User: The target is archaeal ribonuclease P protein component 4.

Target sequence: MDARAVATERCDYLLKLACSNWKKEPSLAKRYVTMARRLAMRHRVRLGSKRFCKKCGAPWIPGVSLRVRLSQKKALYICLGCNKVKAFPYSGK

Starting antibody Fv, numbered sequentially along each chain: VH: QVQLVQSGAEVKKPGASVKVSCKASGYTFTGYYMHWVRQAPGQGLEWMGYINPNSGETNYHQNFKDRVTMTRDTSISTAYMELSRLRSDDTAVYYCARGWDSGGIYYGLDPWGQGTTVTVSS VL: DIVMSQSPSSLSASVGDRVTITCKSSQSLLNEIFYLDKLAWYQQKPGKSPKLLIYWAYILESGVPDRFSGSGSGTDFTLTISSLQPEDFATYYCQQYKSGATFGQGTKLEIK

Reply: All structures and binding outcomes discussed here are computed predictions, not laboratory measurements.

User: What does light-chain K38R do?

Reply: Computed binding goes up, and this mutant becomes the parent for the next change. Arginine keeps the positive charge at this CDR-L1 position while spreading it over a broader group. Neither residue makes a consistent contact with the target, so the contacts do not explain the gain.

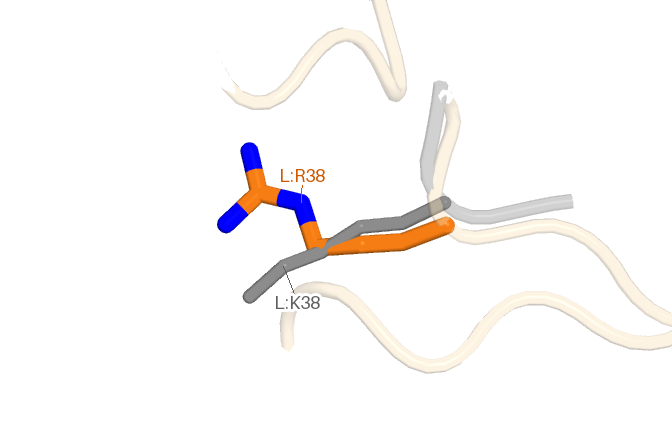
Light-chain K38R is shown with the old side chain gray and the new one orange; target residues, blue in close-ups, are too distant to appear here. The close-ups each come from a single predicted structure, whose polar contacts are dashed; the text goes by what most predictions agree on, which may be fewer bonds.

User: And light-chain I33K?

Reply: It is strongly disfavored by the calculation. In the parent, this CDR-L1 isoleucine rests against target K50, whereas the mutant cannot be placed reliably on the target. Isoleucine may suit the hydrocarbon stretch of K50, where another lysine would bring like charges together.

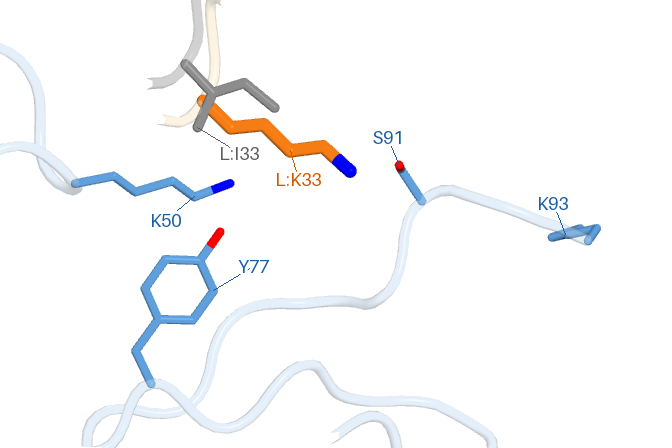
Light-chain I33K is shown with target K50, Y77, S91 and K93.

User: What about heavy-chain D101Y?

Reply: This mutant comes out behind in the prediction. The CDR-H3 aspartate has no steady partner in this parent, and tyrosine adds a contact with target R67. Losing a negative charge near that arginine may cost more than the ring supplies.

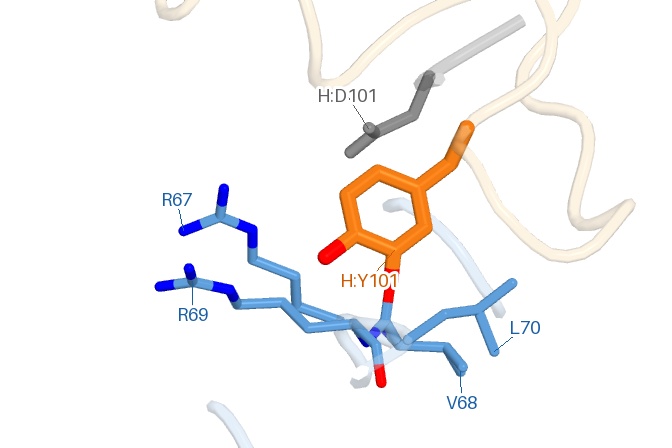
Heavy-chain D101Y appears beside target R67, V68, R69 and L70.

User: How does light-chain Y58V fare?

Reply: Computed binding goes down sharply. The CDR-L2 tyrosine lies against K16 and C19 on a target helix, while valine only grazes these and S20. Elsewhere, light-chain L36 gains contact with target C19, light-chain D37 forms a salt bridge with target K16, and light-chain L60 makes a backbone hydrogen bond to target K23. These apparently cannot make up for the ring's reach and broad surface.

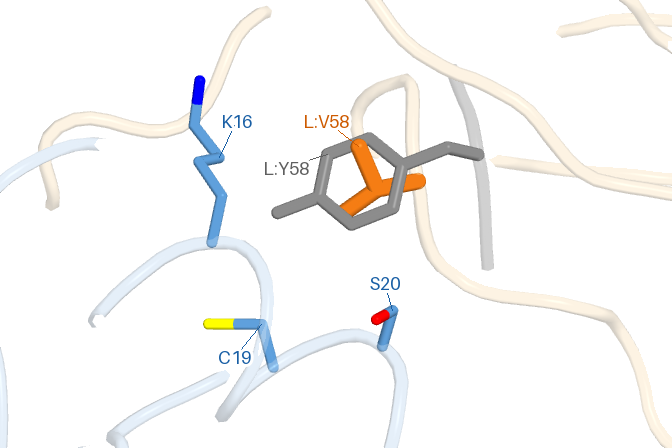
Light-chain Y58V is drawn with target K16, C19 and S20.

User: What happens with heavy-chain G103D?

Reply: Computed binding is about unchanged, so the parent stays. Glycine in CDR-H3 brushes target V68 and L70, and aspartate brushes only V68. The added charge finds no partner in this model.

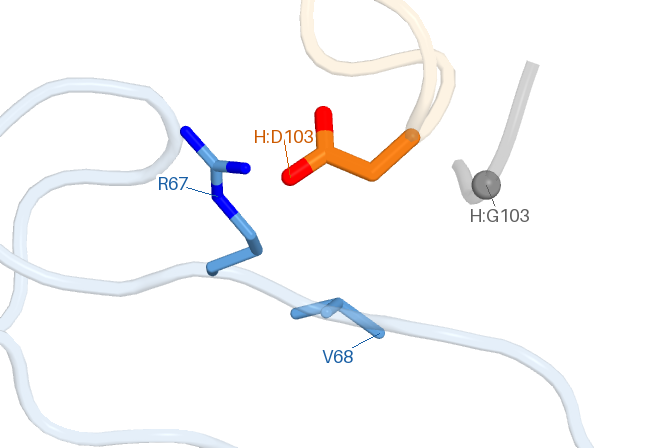
Heavy-chain G103D is shown near target R67 and V68.

User: And light-chain I59V?

Reply: It is predicted to destabilize the complex greatly. Both side chains sit against target I61 from CDR-L2. Valine is a carbon shorter and may fit less snugly, but the contacts do not account for so large a loss.

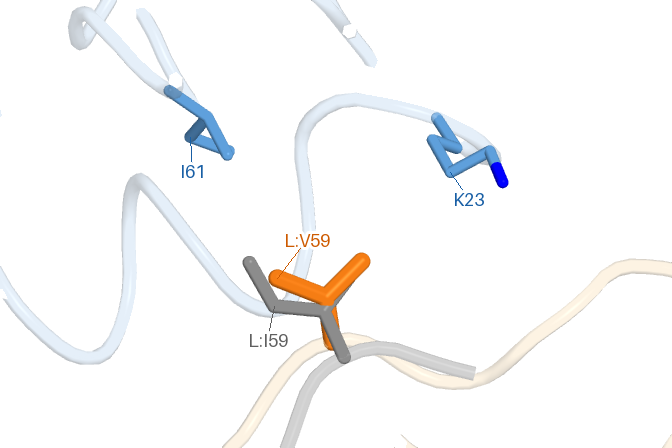
Light-chain I59V appears with target K23 and I61.

User: What if heavy-chain G103H and I105P are combined with light-chain F34Y and Y58F?

Reply: The combination is disfavored by the calculation. Heavy-chain H103 reaches target R69 and L70, but proline gives up the contacts of heavy-chain I105 with target P62 and V68, while heavy-chain Y106 picks up P62. Light-chain Y34 keeps the phenylalanine's contacts with target P62, L66 and Y77 and adds a hydrogen bond to Y77. Light-chain F58 still meets target K16 and C19. Losing the isoleucine is a plausible cost, though no change is isolated.

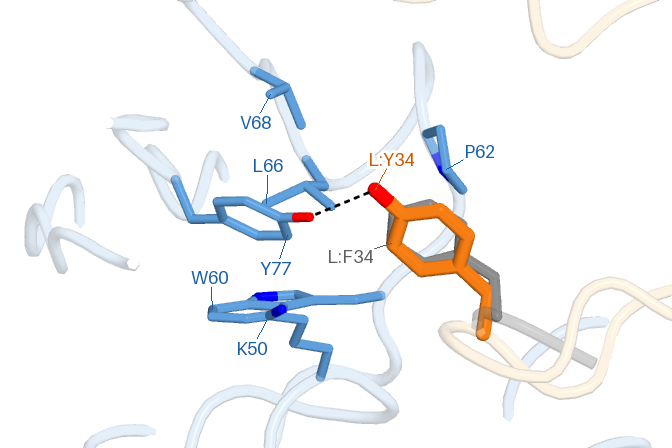
Light-chain F34Y is shown among target K50, W60, P62, L66, V68 and Y77.

User: How about heavy-chain G31N, G103H and Y107L with light-chain Y58F?

Reply: This comes out roughly level in the prediction and is not kept. Heavy-chain position 31 remains without a partner, histidine at 103 gains target R69, and leucine at 107 meets target G63 as tyrosine does. Light-chain F58 retains target K16 and C19, suggesting that this packing does not need the hydroxyl.

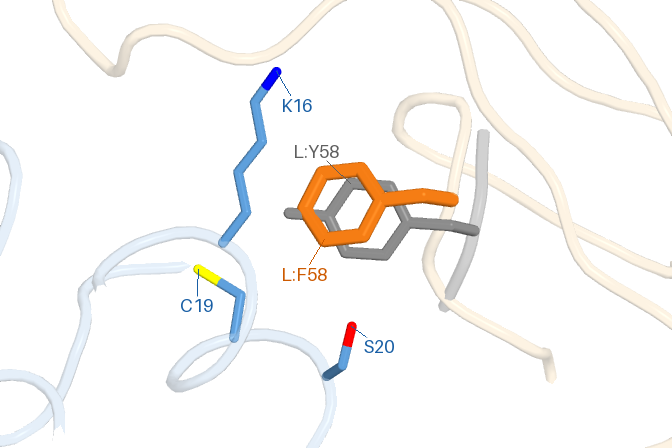
Light-chain Y58F is drawn beside target K16, C19 and S20.

User: What does light-chain Y35K do?

Reply: It is favored by the calculation and joins light-chain K38R in the parent. Both tyrosine and lysine lie against target R51 from CDR-L1. Lysine can pack through its hydrocarbon stem, but a positive charge beside arginine is no obvious advantage, and the contacts leave the gain unexplained.

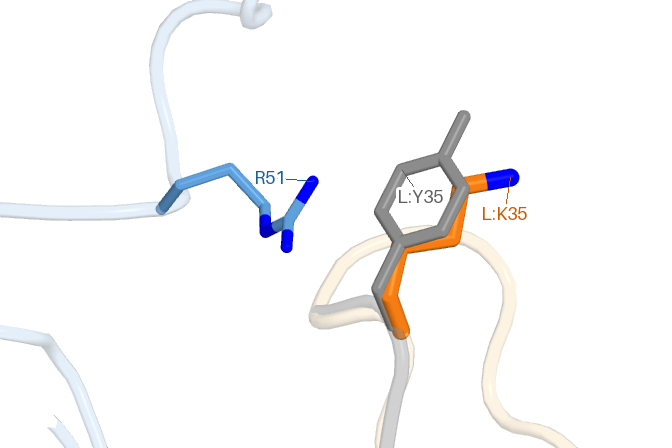
Light-chain Y35K is shown with target R51.

User: And light-chain L36D?

Reply: The mutant falls far behind in the prediction. The parent's CDR-L1 leucine nestles against target I61, and with aspartate no dependable binding arrangement emerges. Burying a carboxylate against a nonpolar side chain is probably costly.

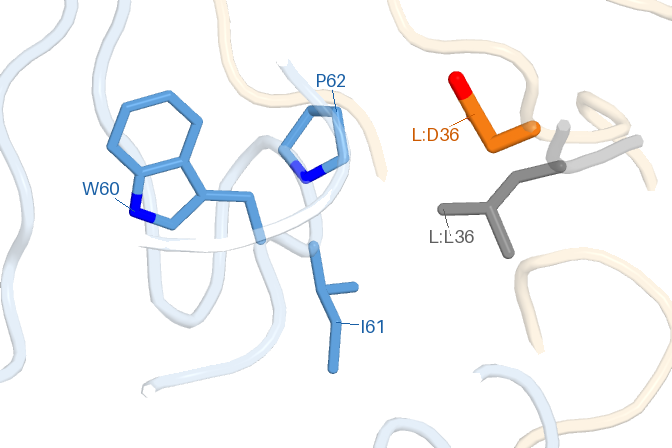
Light-chain L36D is laid onto the parent's pose, with target W60, I61 and P62.

User: What about heavy-chain D101N with light-chain F34N, K35M and L36N?

Reply: Computed binding goes down steeply, and the antibody's placement becomes uncertain. In the current parent, heavy-chain D101 forms a salt bridge with target R67. Light-chain F34 covers target P62, L66 and Y77, while light-chain K35 and L36 meet target R51 and I61, respectively. The asparagines remove both a paired charge and hydrophobic surface, and either loss could contribute.

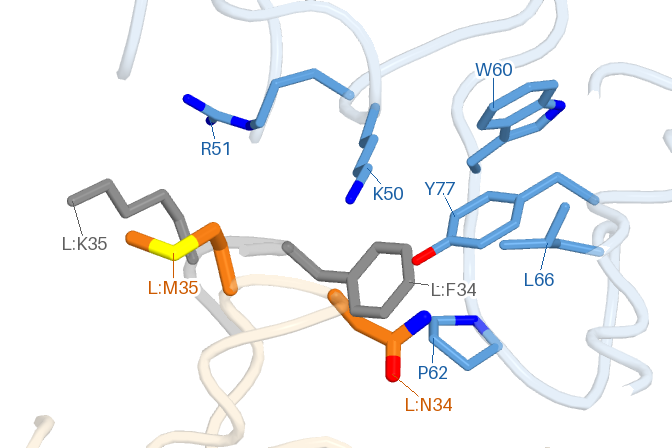
Light-chain F34N and K35M are laid onto the parent's pose, with target K50, R51, W60, P62, L66 and Y77.

User: How does heavy-chain G31N fare alone?

Reply: The calculation shows essentially no preference, so the parent keeps glycine. Neither residue at this CDR-H1 position engages the target consistently.

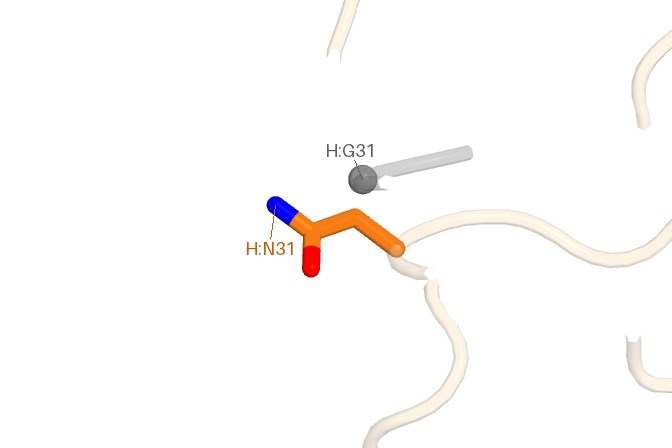
Heavy-chain G31N is shown with no target residue near enough to draw.

User: What about heavy-chain G103D and Y107S with light-chain Y58F and A101L?

Reply: Together they are predicted to stabilize the complex, and all four pass into the parent. Where glycine only skims target V68, heavy-chain D103 lies against target R69 and forms a salt bridge with it. Heavy-chain S107 loses the tyrosine's contacts with target G63 and V64. Light-chain F58 keeps target K16 and C19, and light-chain position 101 in CDR-L3 has no steady contact either way. The salt bridge is an appealing explanation, but G103D alone is neutral in an earlier parent, so the credit belongs to the set.

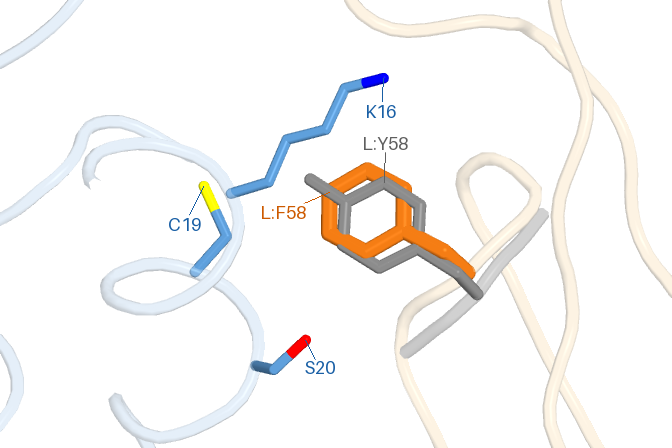
Light-chain Y58F appears with target K16, C19 and S20.

User: And light-chain F34S, K35Q, W56V and E61W?

Reply: This set is heavily disfavored by the calculation, which finds no trustworthy pose. In the parent, light-chain W56 in CDR-L2 presses against target I61 and P62 and hydrogen-bonds to the P62 backbone, a bond valine's side chain cannot make. Serine removes the ring that covers target P62, L66 and Y77. The replaced light-chain K35 contacts target R51, and light-chain E61 only grazes target K23. Losing both rings is a likely cause, though the effects cannot be separated.

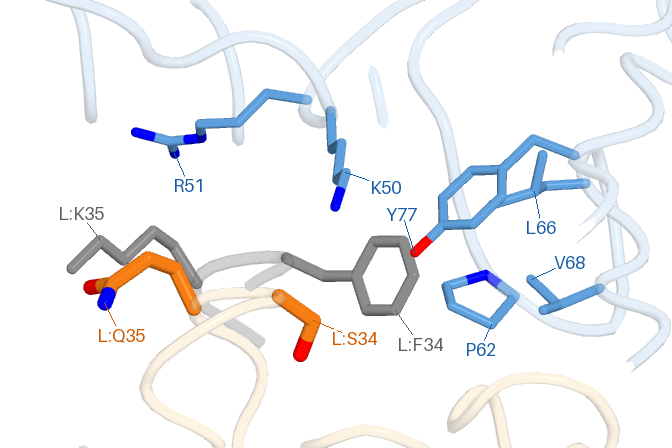
Light-chain F34S and K35Q are laid onto the parent's pose, with target K50, R51, P62, L66, V68 and Y77.

User: What happens with heavy-chain W100M?

Reply: Computed binding holds about steady, and the change is not kept. This CDR-H3 tryptophan only just reaches target P62, and methionine has no lasting contact, so the ring seems to add little directly.

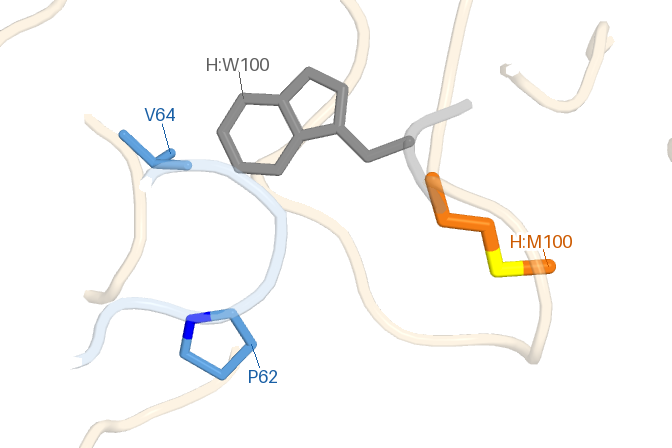
Heavy-chain W100M is drawn with target P62 and V64.

User: How about heavy-chain W100N and Y106L with light-chain R38A and F58S?

Reply: It comes out behind in the prediction. Both heavy-chain positions lose their faint contact with target P62, light-chain position 38 still has no partner, and light-chain S58 lets go of target K16 and C19. The antibody shifts, bringing heavy-chain Y33 onto target L70 and light-chain Y55 onto target G63, with a hydrogen bond to that glycine's backbone. Packing is lost between heavy-chain D103 and target R69, and between light-chain I59 and target I61. This fits a preference for a ring at light-chain 58 without isolating it.

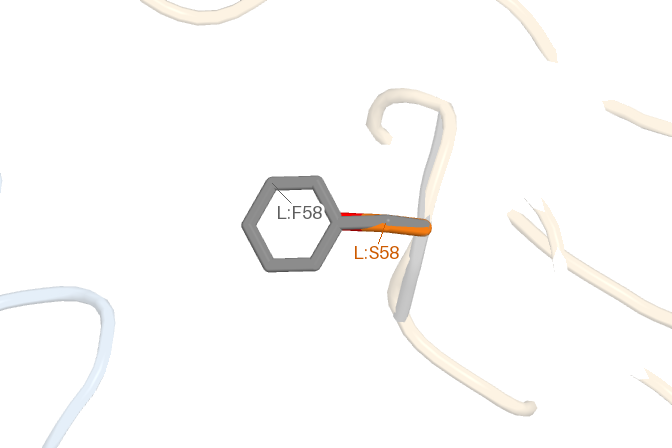
Light-chain F58S is shown with the parent laid onto the new pose and no target residue close enough to draw.

User: And heavy-chain W100N and S102K with light-chain K35Y and F58D?

Reply: These are predicted to destabilize the complex severely, and the antibody adopts a different pose. Heavy-chain positions 100 and 102 leave their marginal contacts with target P62 and R69. The asparagine meets target R31, while the lysine hydrogen-bonds to target N21, pairs with E25, touches L28 and makes a backbone hydrogen bond to Y32. Light-chain Y35 trades target R51 for A3, V6, H43 and a backbone hydrogen bond to R42. Light-chain D58 leaves target K16 and C19 and merely brushes target R38. The new contacts apparently fail to replace the original interface.

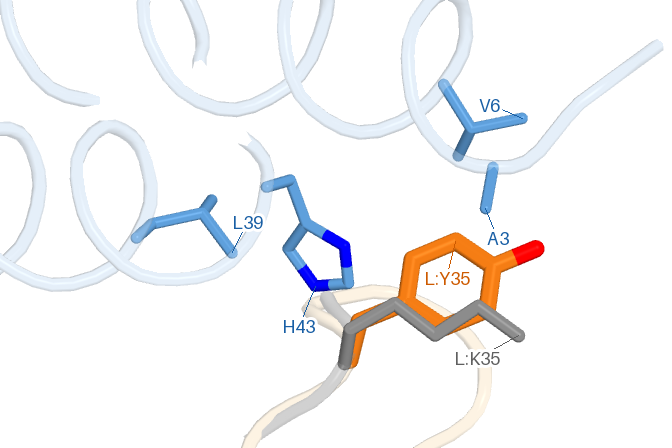
Light-chain K35Y is shown with target A3, V6, L39 and H43, with the parent laid onto the new pose.

User: Which design is best overall, and what does this target want?

Reply: The best carries heavy-chain G103D and Y107S with light-chain Y35K, K38R, Y58F and A101L. It comes out far ahead of the start in the prediction.

Its sequence: VH: QVQLVQSGAEVKKPGASVKVSCKASGYTFTGYYMHWVRQAPGQGLEWMGYINPNSGETNYHQNFKDRVTMTRDTSISTAYMELSRLRSDDTAVYYCARGWDSDGIYSGLDPWGQGTTVTVSS VL: DIVMSQSPSSLSASVGDRVTITCKSSQSLLNEIFKLDRLAWYQQKPGKSPKLLIYWAFILESGVPDRFSGSGSGTDFTLTISSLQPEDFATYYCQQYKSGLTFGQGTKLEIK

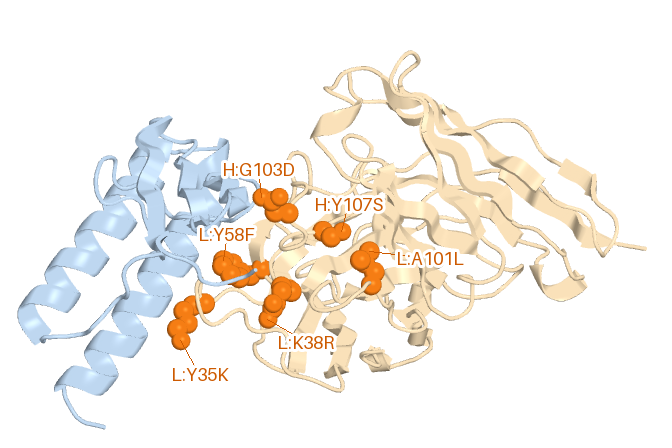
The whole final complex is shown with the target pale blue, the binder pale orange and the side chains that differ from the start as orange spheres.

The predictions favor hydrophobic cover around the target's I61 and P62 loop: light-chain F34 against target P62, L66 and Y77, light-chain W56 with its hydrogen bond to the P62 backbone, and leucine at light-chain 36. By the target helix, they favor an aromatic ring at light-chain 58 against target K16 and C19, and isoleucine at light-chain 59 against target C19 and I61. Light-chain I33 and heavy-chain I105 add nonpolar contacts with target K50 and V68, respectively.

Acidic residues at heavy-chain 101 and 103 appear to suit the target strand bearing R67 and R69, although D103 is favored only in combination. Light-chain K35 and R38 also raise computed binding, for unclear reasons.

The predictions argue against lysine at light-chain 33, aspartate at light-chain 36, smaller nonaromatic residues at light-chain 58 or 59, tyrosine at heavy-chain 101, and combinations that strip the rings from light-chain 34 and 56. Several disfavored mutants gain contacts, so preserving the hydrophobic core seems to matter more than adding new ones.